The target is a DUF1428 domain-containing protein from Rhodobacterales.

Target sequence: MTYVDGFILPVKTARKDDYIKAAQKMTALYLAHGAARCVETWGAGLEPGQNTSFPRAVELADDETAVFAWMEFPDKATSDAAHRAVWSDPDTEKLMGDGLVDGQRMIMGGFEILLDVT

Starting nanobody (VHH), numbered sequentially along the chain: QVQLQESGGGLVQPGGSLTLSCAASGYSIRYRTPGWFRQAPGKENEGVAAIRGFSGATTYADSVKGRFTISRDNAKDTVYLRMNSLKPEDTAIYYCASTDYPFSSGEDYDYWGQGTQVTVSS

Computed backbone of the complex, before any changes:
């Protein structure tokens, strides 16, 4: 694996189960299209920080926590192809709706793996 | 089946304003990164502005910052470029472009319109 897509987003704590259901469907799509591993994590001990932090980066409200999630790919080309395949399905956009995912506060990006030790 | 159609180009005096529109069909622009590019005579194609699908974050070329504003209407699948304080060096063919997916880099524009001419002359 040489490439990771990373995501940080705020989620209402009351909607945790809704988030898990949407994430199960989204990760299944990515795994079918070449992702090697998908991990979704629920914020459990977020340091408040001085200059920046996970809570500050996504402007967390009192009734929210941050999800820190990522997908591992063999390379960037595989990641690009997966994104194209998943977002060609018109049902994909429905998983983002109903106020569950705030795209304006969501942070996302691709990363080249520097170290992969176990 | 994705199509991008620009409109709103024309002749304008220096200091004037013009708004370009780009109507998209065959996909939802909400989850893509549409942008505007331009090509002046004898120059290479240059990126002007882009608006990212999820965040709505905008980026601008340094030469147009403070004068141009990119925006979108997701209900109409339309992207706009409001151009104020136009200068003769803004004369170019302006192209609407869009990515095929939300996480592309600026080099992965998959769809292009045919272009609309903007001419700024005294």
């Amino acid at each position: 694996m040489t490439y990771v897509d990373g995501f940080i987003l705020p989620v209402k704590t009351a909607r945790k189960d809704d988030y898990i259901k949407a994430a199960q469907k989204m990760t299944a799509l990515y795994l079918a299209h070449g992702a090697a591993r998908c991990v979704e994590t629920w914020g459990a001990g977020l340091e408040p920080g001085q200059n920046t932090s996970f809570p500050r980066a996504v402007e967390l409200a009192d009734d929210e926590t941050a999800v820190f999630a990522w997908m591992e790919f063999p390379d960037k080309a595989t990641s690009d192809a997966a994104h194209r395949a998943v977002w060609s399905d018109p049902d994909t956009e429905k998983l983002m709706g109903d106020g569950l995912v705030d795209g304006q506060r969501m942070i996302m990006g691709g990363f080249e793996i520097l170290l992969d030790v176990t | 089946q994705v199509q991008l159609q620009e409109s709103g180009g024309g002749l304008v005096q220096p200091g004037g304003s013009l708004t370009l529109s780009c109507a998209a069909s065959g996909y939802s622009i909400r989850y893509r990164t549409p942008g505007w590019f331009r090509q002046a005579p004898g120059k290479e194609n240059e990126g002007v502005a882009a608006i990212r699908g999820f965040s709505g974050a905008t980026t601008y070329a340094d030469s147009v910052k403070g004068r141009f504003t990119i925006s979108r209407d997701n209900a109409k699948d339309t992207v706009y470029l409001r151009m104020n304080s136009l200068k003769p060096e803004d004369t170019a063919i302006y192209y609407c472009a869009s990515t095929d997916y939300p996480f592309s880099s600026g080099e992965d524009y998959d769809y292009w319109g045919q272009g609309t001419q903007v001419t700024v002359s005294s």

All structures and binding outcomes here are computer predictions, and none has been measured.

The first variant, p.Ser55Arg + p.Phe103Ser, ranks worse than the starting nanobody. It puts a long, positively charged side chain into CDR2 and removes an aromatic ring from CDR3. Neither design settles into a reliable position on the target, so there are no contacts to explain the drop. The starting sequence remains the current lead.

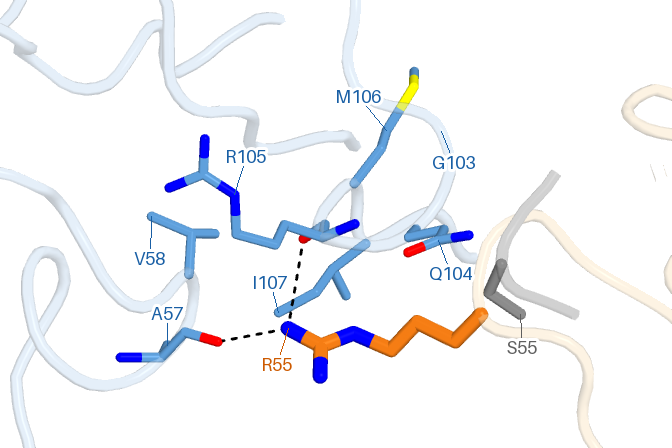
The binder's p.Ser55Arg near target residues including Gly103, Gln104, Arg105 and Met106, with the old side chain in gray, the new one in orange and the target in blue. Each close-up shows one of several predicted models, with close polar atoms joined by dashes; the text follows the consensus of the predictions, so the two can differ.

With p.Tyr31Phe in CDR1, predicted binding is essentially unchanged. The mutation removes a hydroxyl and keeps the ring. Because the binding mode is still undefined, this says little about whether the hydroxyl matters, and Tyr31 stays.

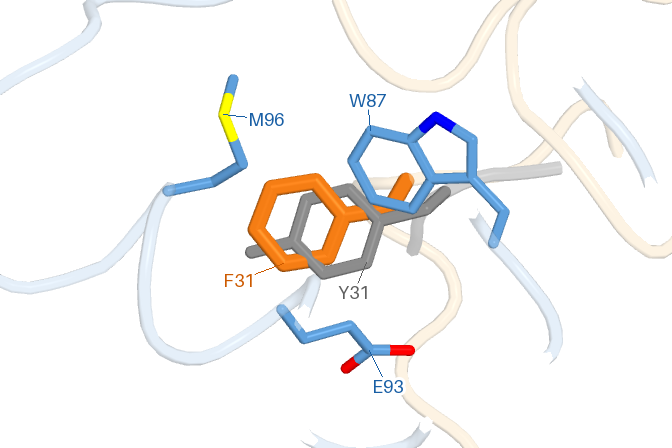
The binder's p.Tyr31Phe with target Trp87, Glu93 and Met96.

Also in CDR1, p.Ser28Phe ranks about level with the current lead. A large hydrophobic ring replaces a small polar group, but the nanobody still finds no dependable way to dock. The mutation is not kept.

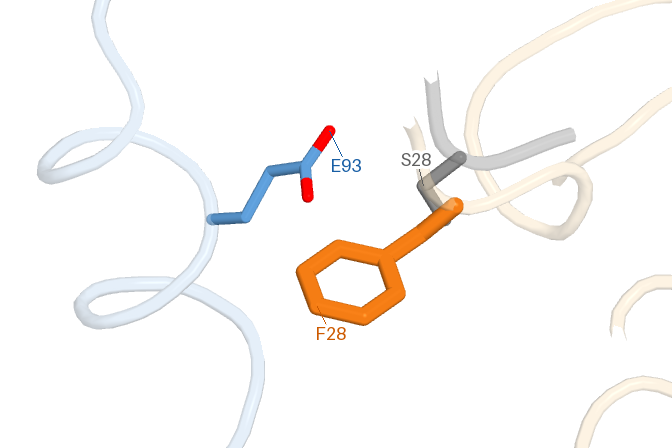
The binder's p.Ser28Phe beside target Glu93.

The pair p.Ile29Ser + p.Ser55Asp makes no real difference to the prediction. CDR1 loses a hydrophobic side chain and CDR2 gains a negative charge, while the placement on the target stays uncertain. Neither mutation is carried forward.

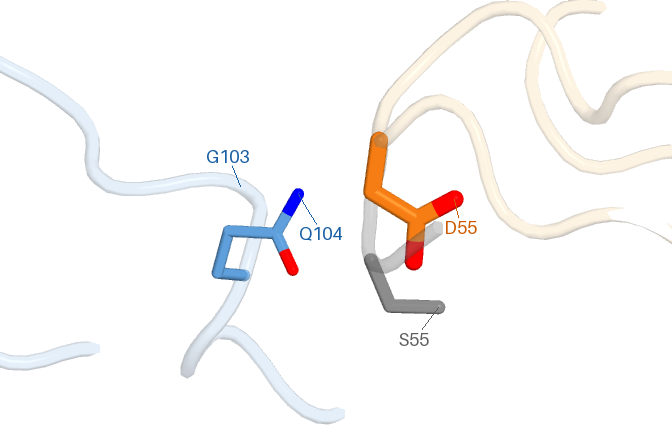
The binder's p.Ser55Asp near target Gly103 and Gln104.

Combining p.Ser55Tyr + p.Asp108Lys is predicted to diminish binding. One adds bulk to CDR2 and the other reverses a charge in CDR3. With no trustworthy complex before or after, the cause is unclear, and the variant is set aside.

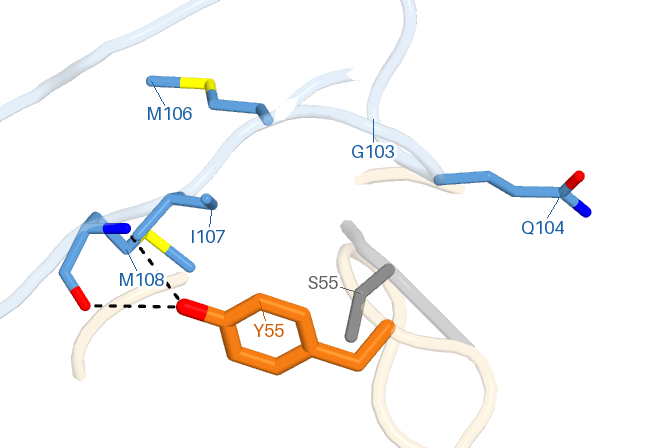
The binder's p.Ser55Tyr with target Gly103, Gln104, Met106, Ile107 and Met108.

The triple p.Tyr31Ile + p.Phe54Leu + p.Tyr101Phe comes out behind in the prediction. It trades rings for aliphatic side chains in CDR1 and CDR2 and removes a hydroxyl in CDR3. Docking remains unresolved, so contacts cannot account for the loss, and the current lead is unchanged.

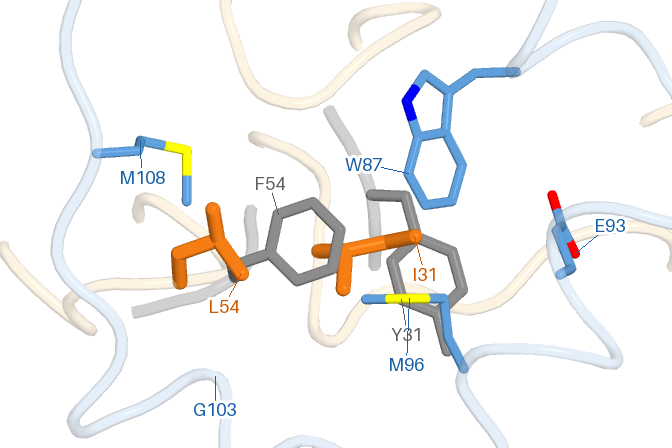
The binder's p.Phe54Leu and p.Tyr31Ile among target Trp87, Glu93, Met96, Gly103 and Met108.

In CDR3, p.Tyr101Pro + p.Phe103Tyr ranks worse. Proline restricts the loop's backbone, and tyrosine makes the ring at 103 more polar. Either could be responsible, and there is no well-defined interface to check. Both are dropped.

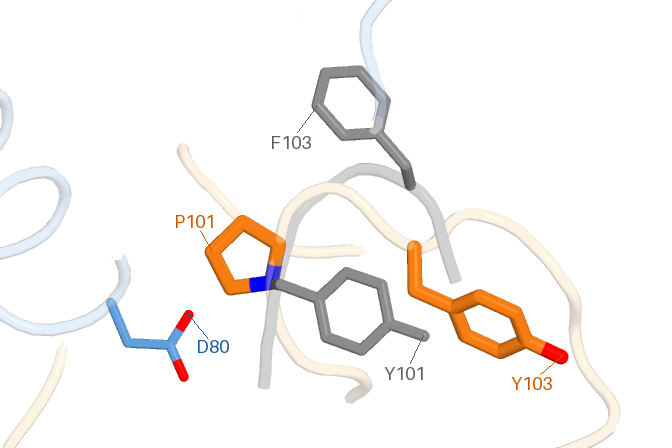
The binder's p.Phe103Tyr and p.Tyr101Pro near target Asp80, with the old binder superimposed on the new pose.

On its own, p.Tyr101Asn is predicted to bind far better. The nanobody now takes up a defined position, with its Asn101 resting against His83 and Arg84 on a target helix. Around it, binder Phe54 and Phe103 meet hydrophobic surface, and binder Arg32 and Asp110 pair with target Glu93 and Arg84, respectively.

A plausible reading is that a compact, polar amide suits this polar stretch of helix and lets CDR3 settle where a bulky ring could not. The earlier phenylalanine and proline variants are compatible with that idea, although both carried other mutations. The Asn101 variant becomes the current lead.

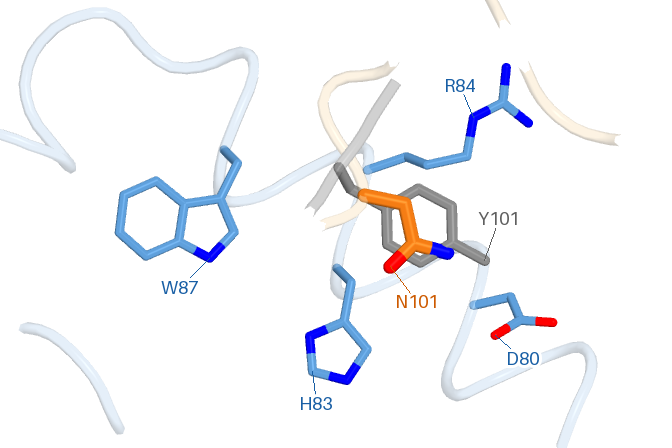
The binder's p.Tyr101Asn with target Asp80, His83, Arg84 and Trp87.

Against this current lead, p.Arg32Pro + p.Ser55Asn + p.Phe103Pro ranks far worse. In the binder's CDR1, Arg32 forms a salt bridge with target Glu93 and a hydrogen bond to the backbone of target Trp87. In CDR3, Phe103 lies against target Phe7, His83 and Met108. Neither proline keeps a consistent contact, and the nanobody docks differently.

Binder Asn55 does gain packing and a hydrogen bond to the backbone of target Gly103, which serine only grazes. That gain is probably outweighed by the lost contacts or by the constraints of two prolines, but the effects cannot be separated. None of the three is kept.

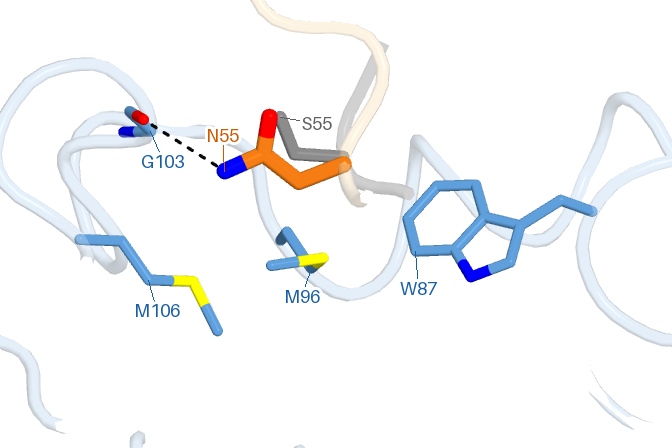
The binder's p.Ser55Asn with target Trp87, Met96, Gly103 and Met106, with the old binder overlaid on the new pose.

The variant p.Gly53Ala + p.Phe54Asn + p.Asn101Ser falls far behind in the prediction. The defined binding mode disappears altogether. In the current lead, binder Phe54 covers a largely hydrophobic patch made of target Trp87, Met96, Gly103, Met106 and Met108, and a polar asparagine is a poor chemical match for it.

Serine at 101 may also be too short to stand in for asparagine against target His83 and Arg84. Binder Gly53 has no lasting contact, though alanine could restrict the CDR2 backbone. Any of these may contribute, and the variant is discarded.

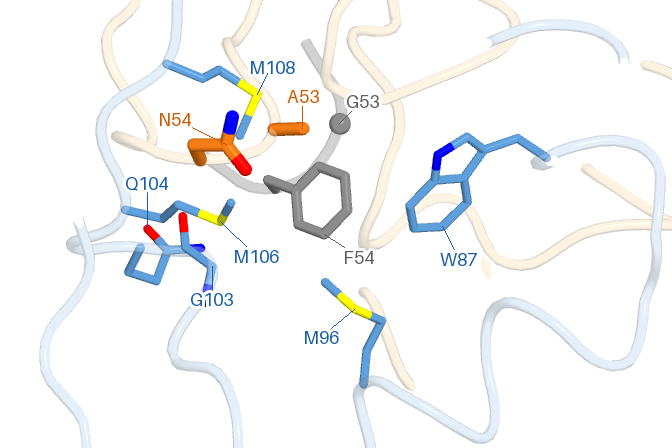
The binder's p.Phe54Asn and p.Gly53Ala near target Trp87, Met96, Gly103, Gln104, Met106 and Met108.

Together, p.Phe54Ile + p.Asp100Pro + p.Asp110Gln are predicted to boost binding. Binder Ile54 keeps the hydrophobic contact with target Trp87, Met96 and Gly103, while giving up Met106 and Met108. In CDR3, Pro100 sits against target Arg84 and Trp87 as the aspartate did, but no longer reaches Ser88. Gln110 only brushes target Arg84, so that salt bridge is gone.

Elsewhere, binder Asn101 loses its packing against Arg84, and binder Asp108 comes close to the similarly charged target Asp80. These contact changes do not explain a gain. Proline may help hold CDR3 in shape, or removing two acidic groups may help, but no mutation is tested alone. All three enter the current lead.

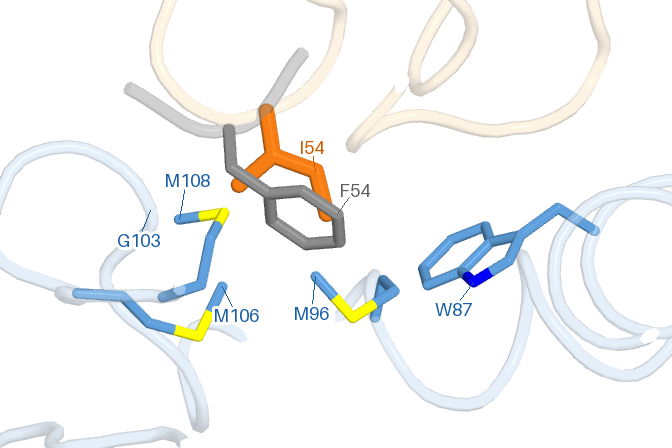
The binder's p.Phe54Ile with target Trp87, Met96, Gly103, Met106 and Met108.

The single CDR3 mutation p.Thr99Asp is predicted to bind far worse. An acid near target Arg84 might look attractive, but the aspartate, like the threonine, makes only glancing contact and forms no salt bridge.

The contact changes are elsewhere. Binder Ile54 loses target Trp87, binder Arg32 now leans on that ring, and binder Tyr27 reaches target Pro90. Binder Asp108 also leaves the vicinity of target Asp80. This suggests that Thr99 supports the arrangement of the loops and that an unpaired charge disturbs it. Threonine stays.

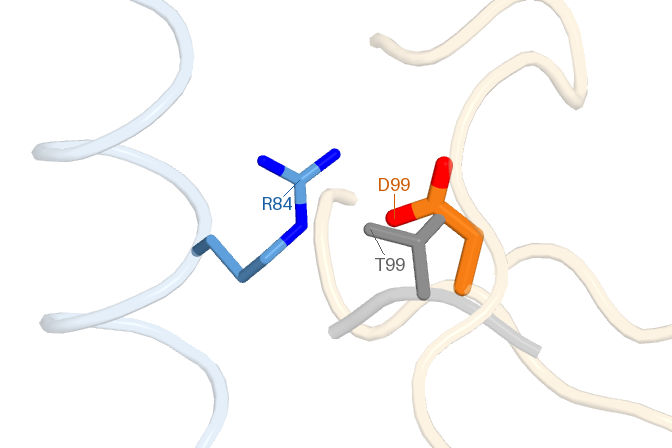
The binder's p.Thr99Asp beside target Arg84.

Further along CDR3, p.Asp108Gln ranks far worse than the current lead. Binder Asp108 has a mixed environment, close to the negative target Asp80 but salt-bridged to the positive target Arg84. Neutral glutamine removes both the repulsion and the attraction, and makes little contact with either residue.

The nanobody shifts, and its Phe103 loses touch with target Phe7. The salt bridge therefore seems to be worth more here than relief from the neighboring acid, perhaps because it helps position CDR3. Asp108 is retained.

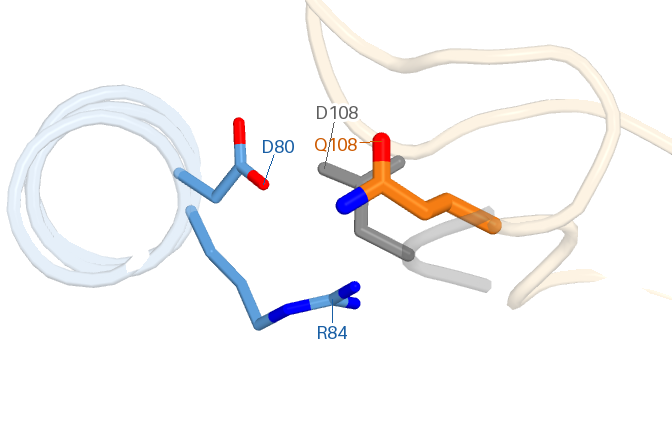
The binder's p.Asp108Gln with target Asp80 and Arg84.

With p.Tyr31Lys + p.Ser55Tyr, predicted binding diminishes sharply. The complex no longer has a reliable geometry. Binder Tyr31 normally lies across target Trp87, Glu93 and Met96. Lysine could in principle pair with the glutamate, but it offers no flat ring for the tryptophan and methionine.

Binder Ser55 sits at the edge of target Gly103 and Gln104, where tyrosine may be too large. Both variants containing Tyr55 rank worse, but each has a second mutation, so the blame remains uncertain. The current lead stands.

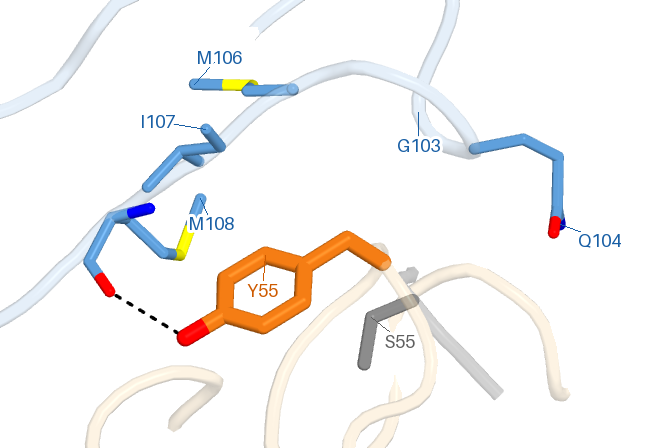
The binder's p.Ser55Tyr near target Gly103, Gln104, Met106, Ile107 and Met108.

The pair p.Arg32Lys + p.Ser104Ala comes out ahead in the prediction. Binder Lys32 keeps the positive charge but only skims target Trp87, losing arginine's hydrogen bond to that backbone and its salt bridge to target Glu93. At binder position 104 in CDR3, neither serine nor alanine holds a persistent contact.

Binder Asp108 is no longer close to target Asp80, which may ease repulsion, but the contacts do not clearly explain the gain or assign it to either mutation. Arginine's polar bonds are evidently dispensable in this background, so their loss alone is unlikely to explain the earlier Pro32 variant. Both mutations join the current lead.

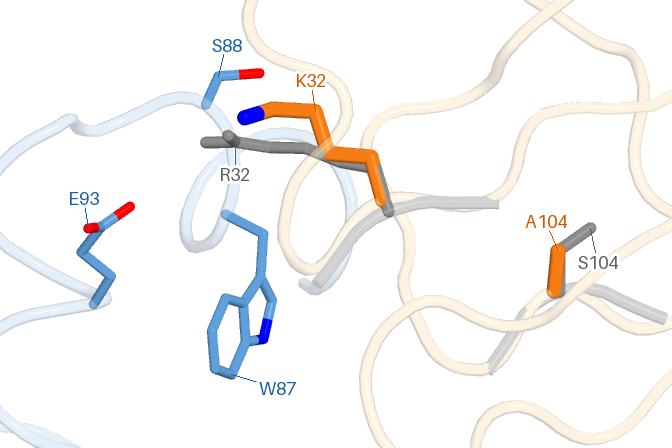
The binder's p.Arg32Lys and p.Ser104Ala with target Trp87, Ser88 and Glu93.

Next, p.Pro102Val in CDR3 ranks far worse. Valine keeps proline's contact with target Trp87 and adds one with target Met108. Binder Ile54 also reaches Met108, binder Pro100 gains contact with Trp87, and binder Ser28 forms a hydrogen bond to target Glu93.

These additions give no reason for the drop. One possibility is that proline's ring fixes a turn in CDR3 that valine cannot maintain as well. A larger contact surface does not guarantee a better prediction, and Pro102 stays.

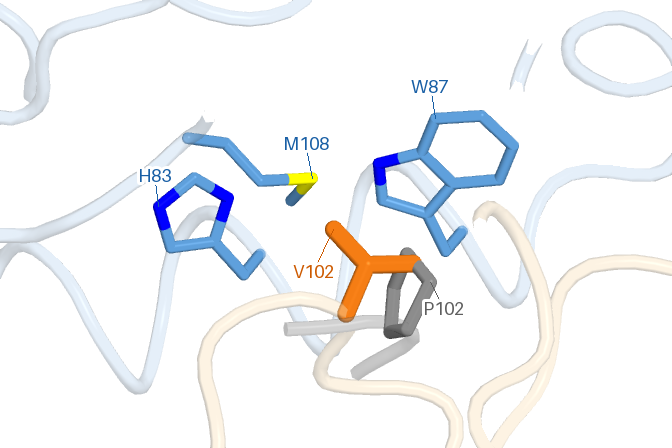
The binder's p.Pro102Val with target His83, Trp87 and Met108.

Predicted binding holds about steady with p.Glu107Tyr. Binder Glu107, in CDR3, forms a salt bridge with target Arg84 while pressing against the like-charged target Asp80. Tyrosine makes no sustained contact with the target. The lost attraction and lost repulsion may roughly cancel, unlike at binder position 108. The current lead keeps its glutamate.

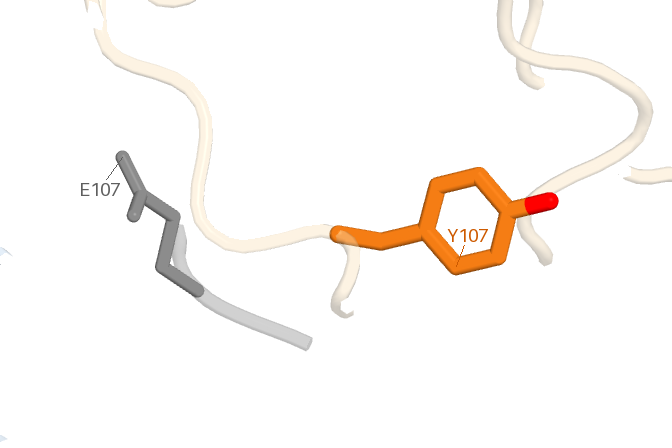
The binder's p.Glu107Tyr, with the old binder superimposed on the new pose and no target residue near enough to be drawn.

The best design overall is p.Arg32Lys + p.Phe54Ile + p.Asp100Pro + p.Tyr101Asn + p.Ser104Ala + p.Asp110Gln. It is predicted to bind far better than the starting nanobody, with moderate confidence in the modelled interface.

Final sequence: QVQLQESGGGLVQPGGSLTLSCAASGYSIRYKTPGWFRQAPGKENEGVAAIRGISGATTYADSVKGRFTISRDNAKDTVYLRMNSLKPEDTAIYYCASTPNPFASGEDYQYWGQGTQVTVSS

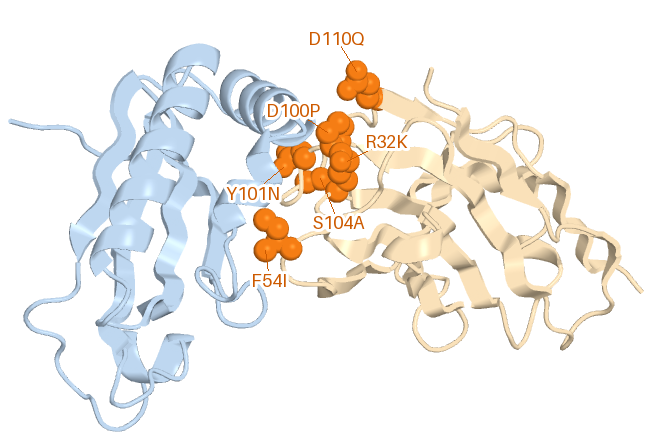
The whole final complex, with the target in pale blue, the binder in pale orange and side chains that differ from the start as orange spheres.

For this target, the predictions favor hydrophobic cover around its Trp87 and Met96, supplied by the binder's Tyr31, Ile54 and Pro102. Position 54 can be aliphatic or aromatic. Binder Phe103 extends that cover to target His83, Met106 and Met108. Variants with polar or charged replacements at 31, 54 or 103 rank worse, though always alongside other mutations.

Along the target's His83 and Arg84, the clearest preference is for a compact asparagine at binder position 101, with Pro100 beside it. Binder Ser55 and Ser105 add hydrogen bonds involving backbone atoms, to target Gln104 and Lys76 respectively. Acidic side chains need careful placement because target Arg84 has Asp80 next to it. The predictions favor keeping binder Asp108, even though it is not among the final design's main contacts, while Glu107 is replaceable and the salt bridges from positions 32 and 110 can be given up.

The changes to avoid are aspartate at binder position 99, glutamine at 108 and valine in place of Pro102, each of which sharply diminishes predicted binding on its own. Tyrosine at 55 also looks unpromising, on weaker evidence.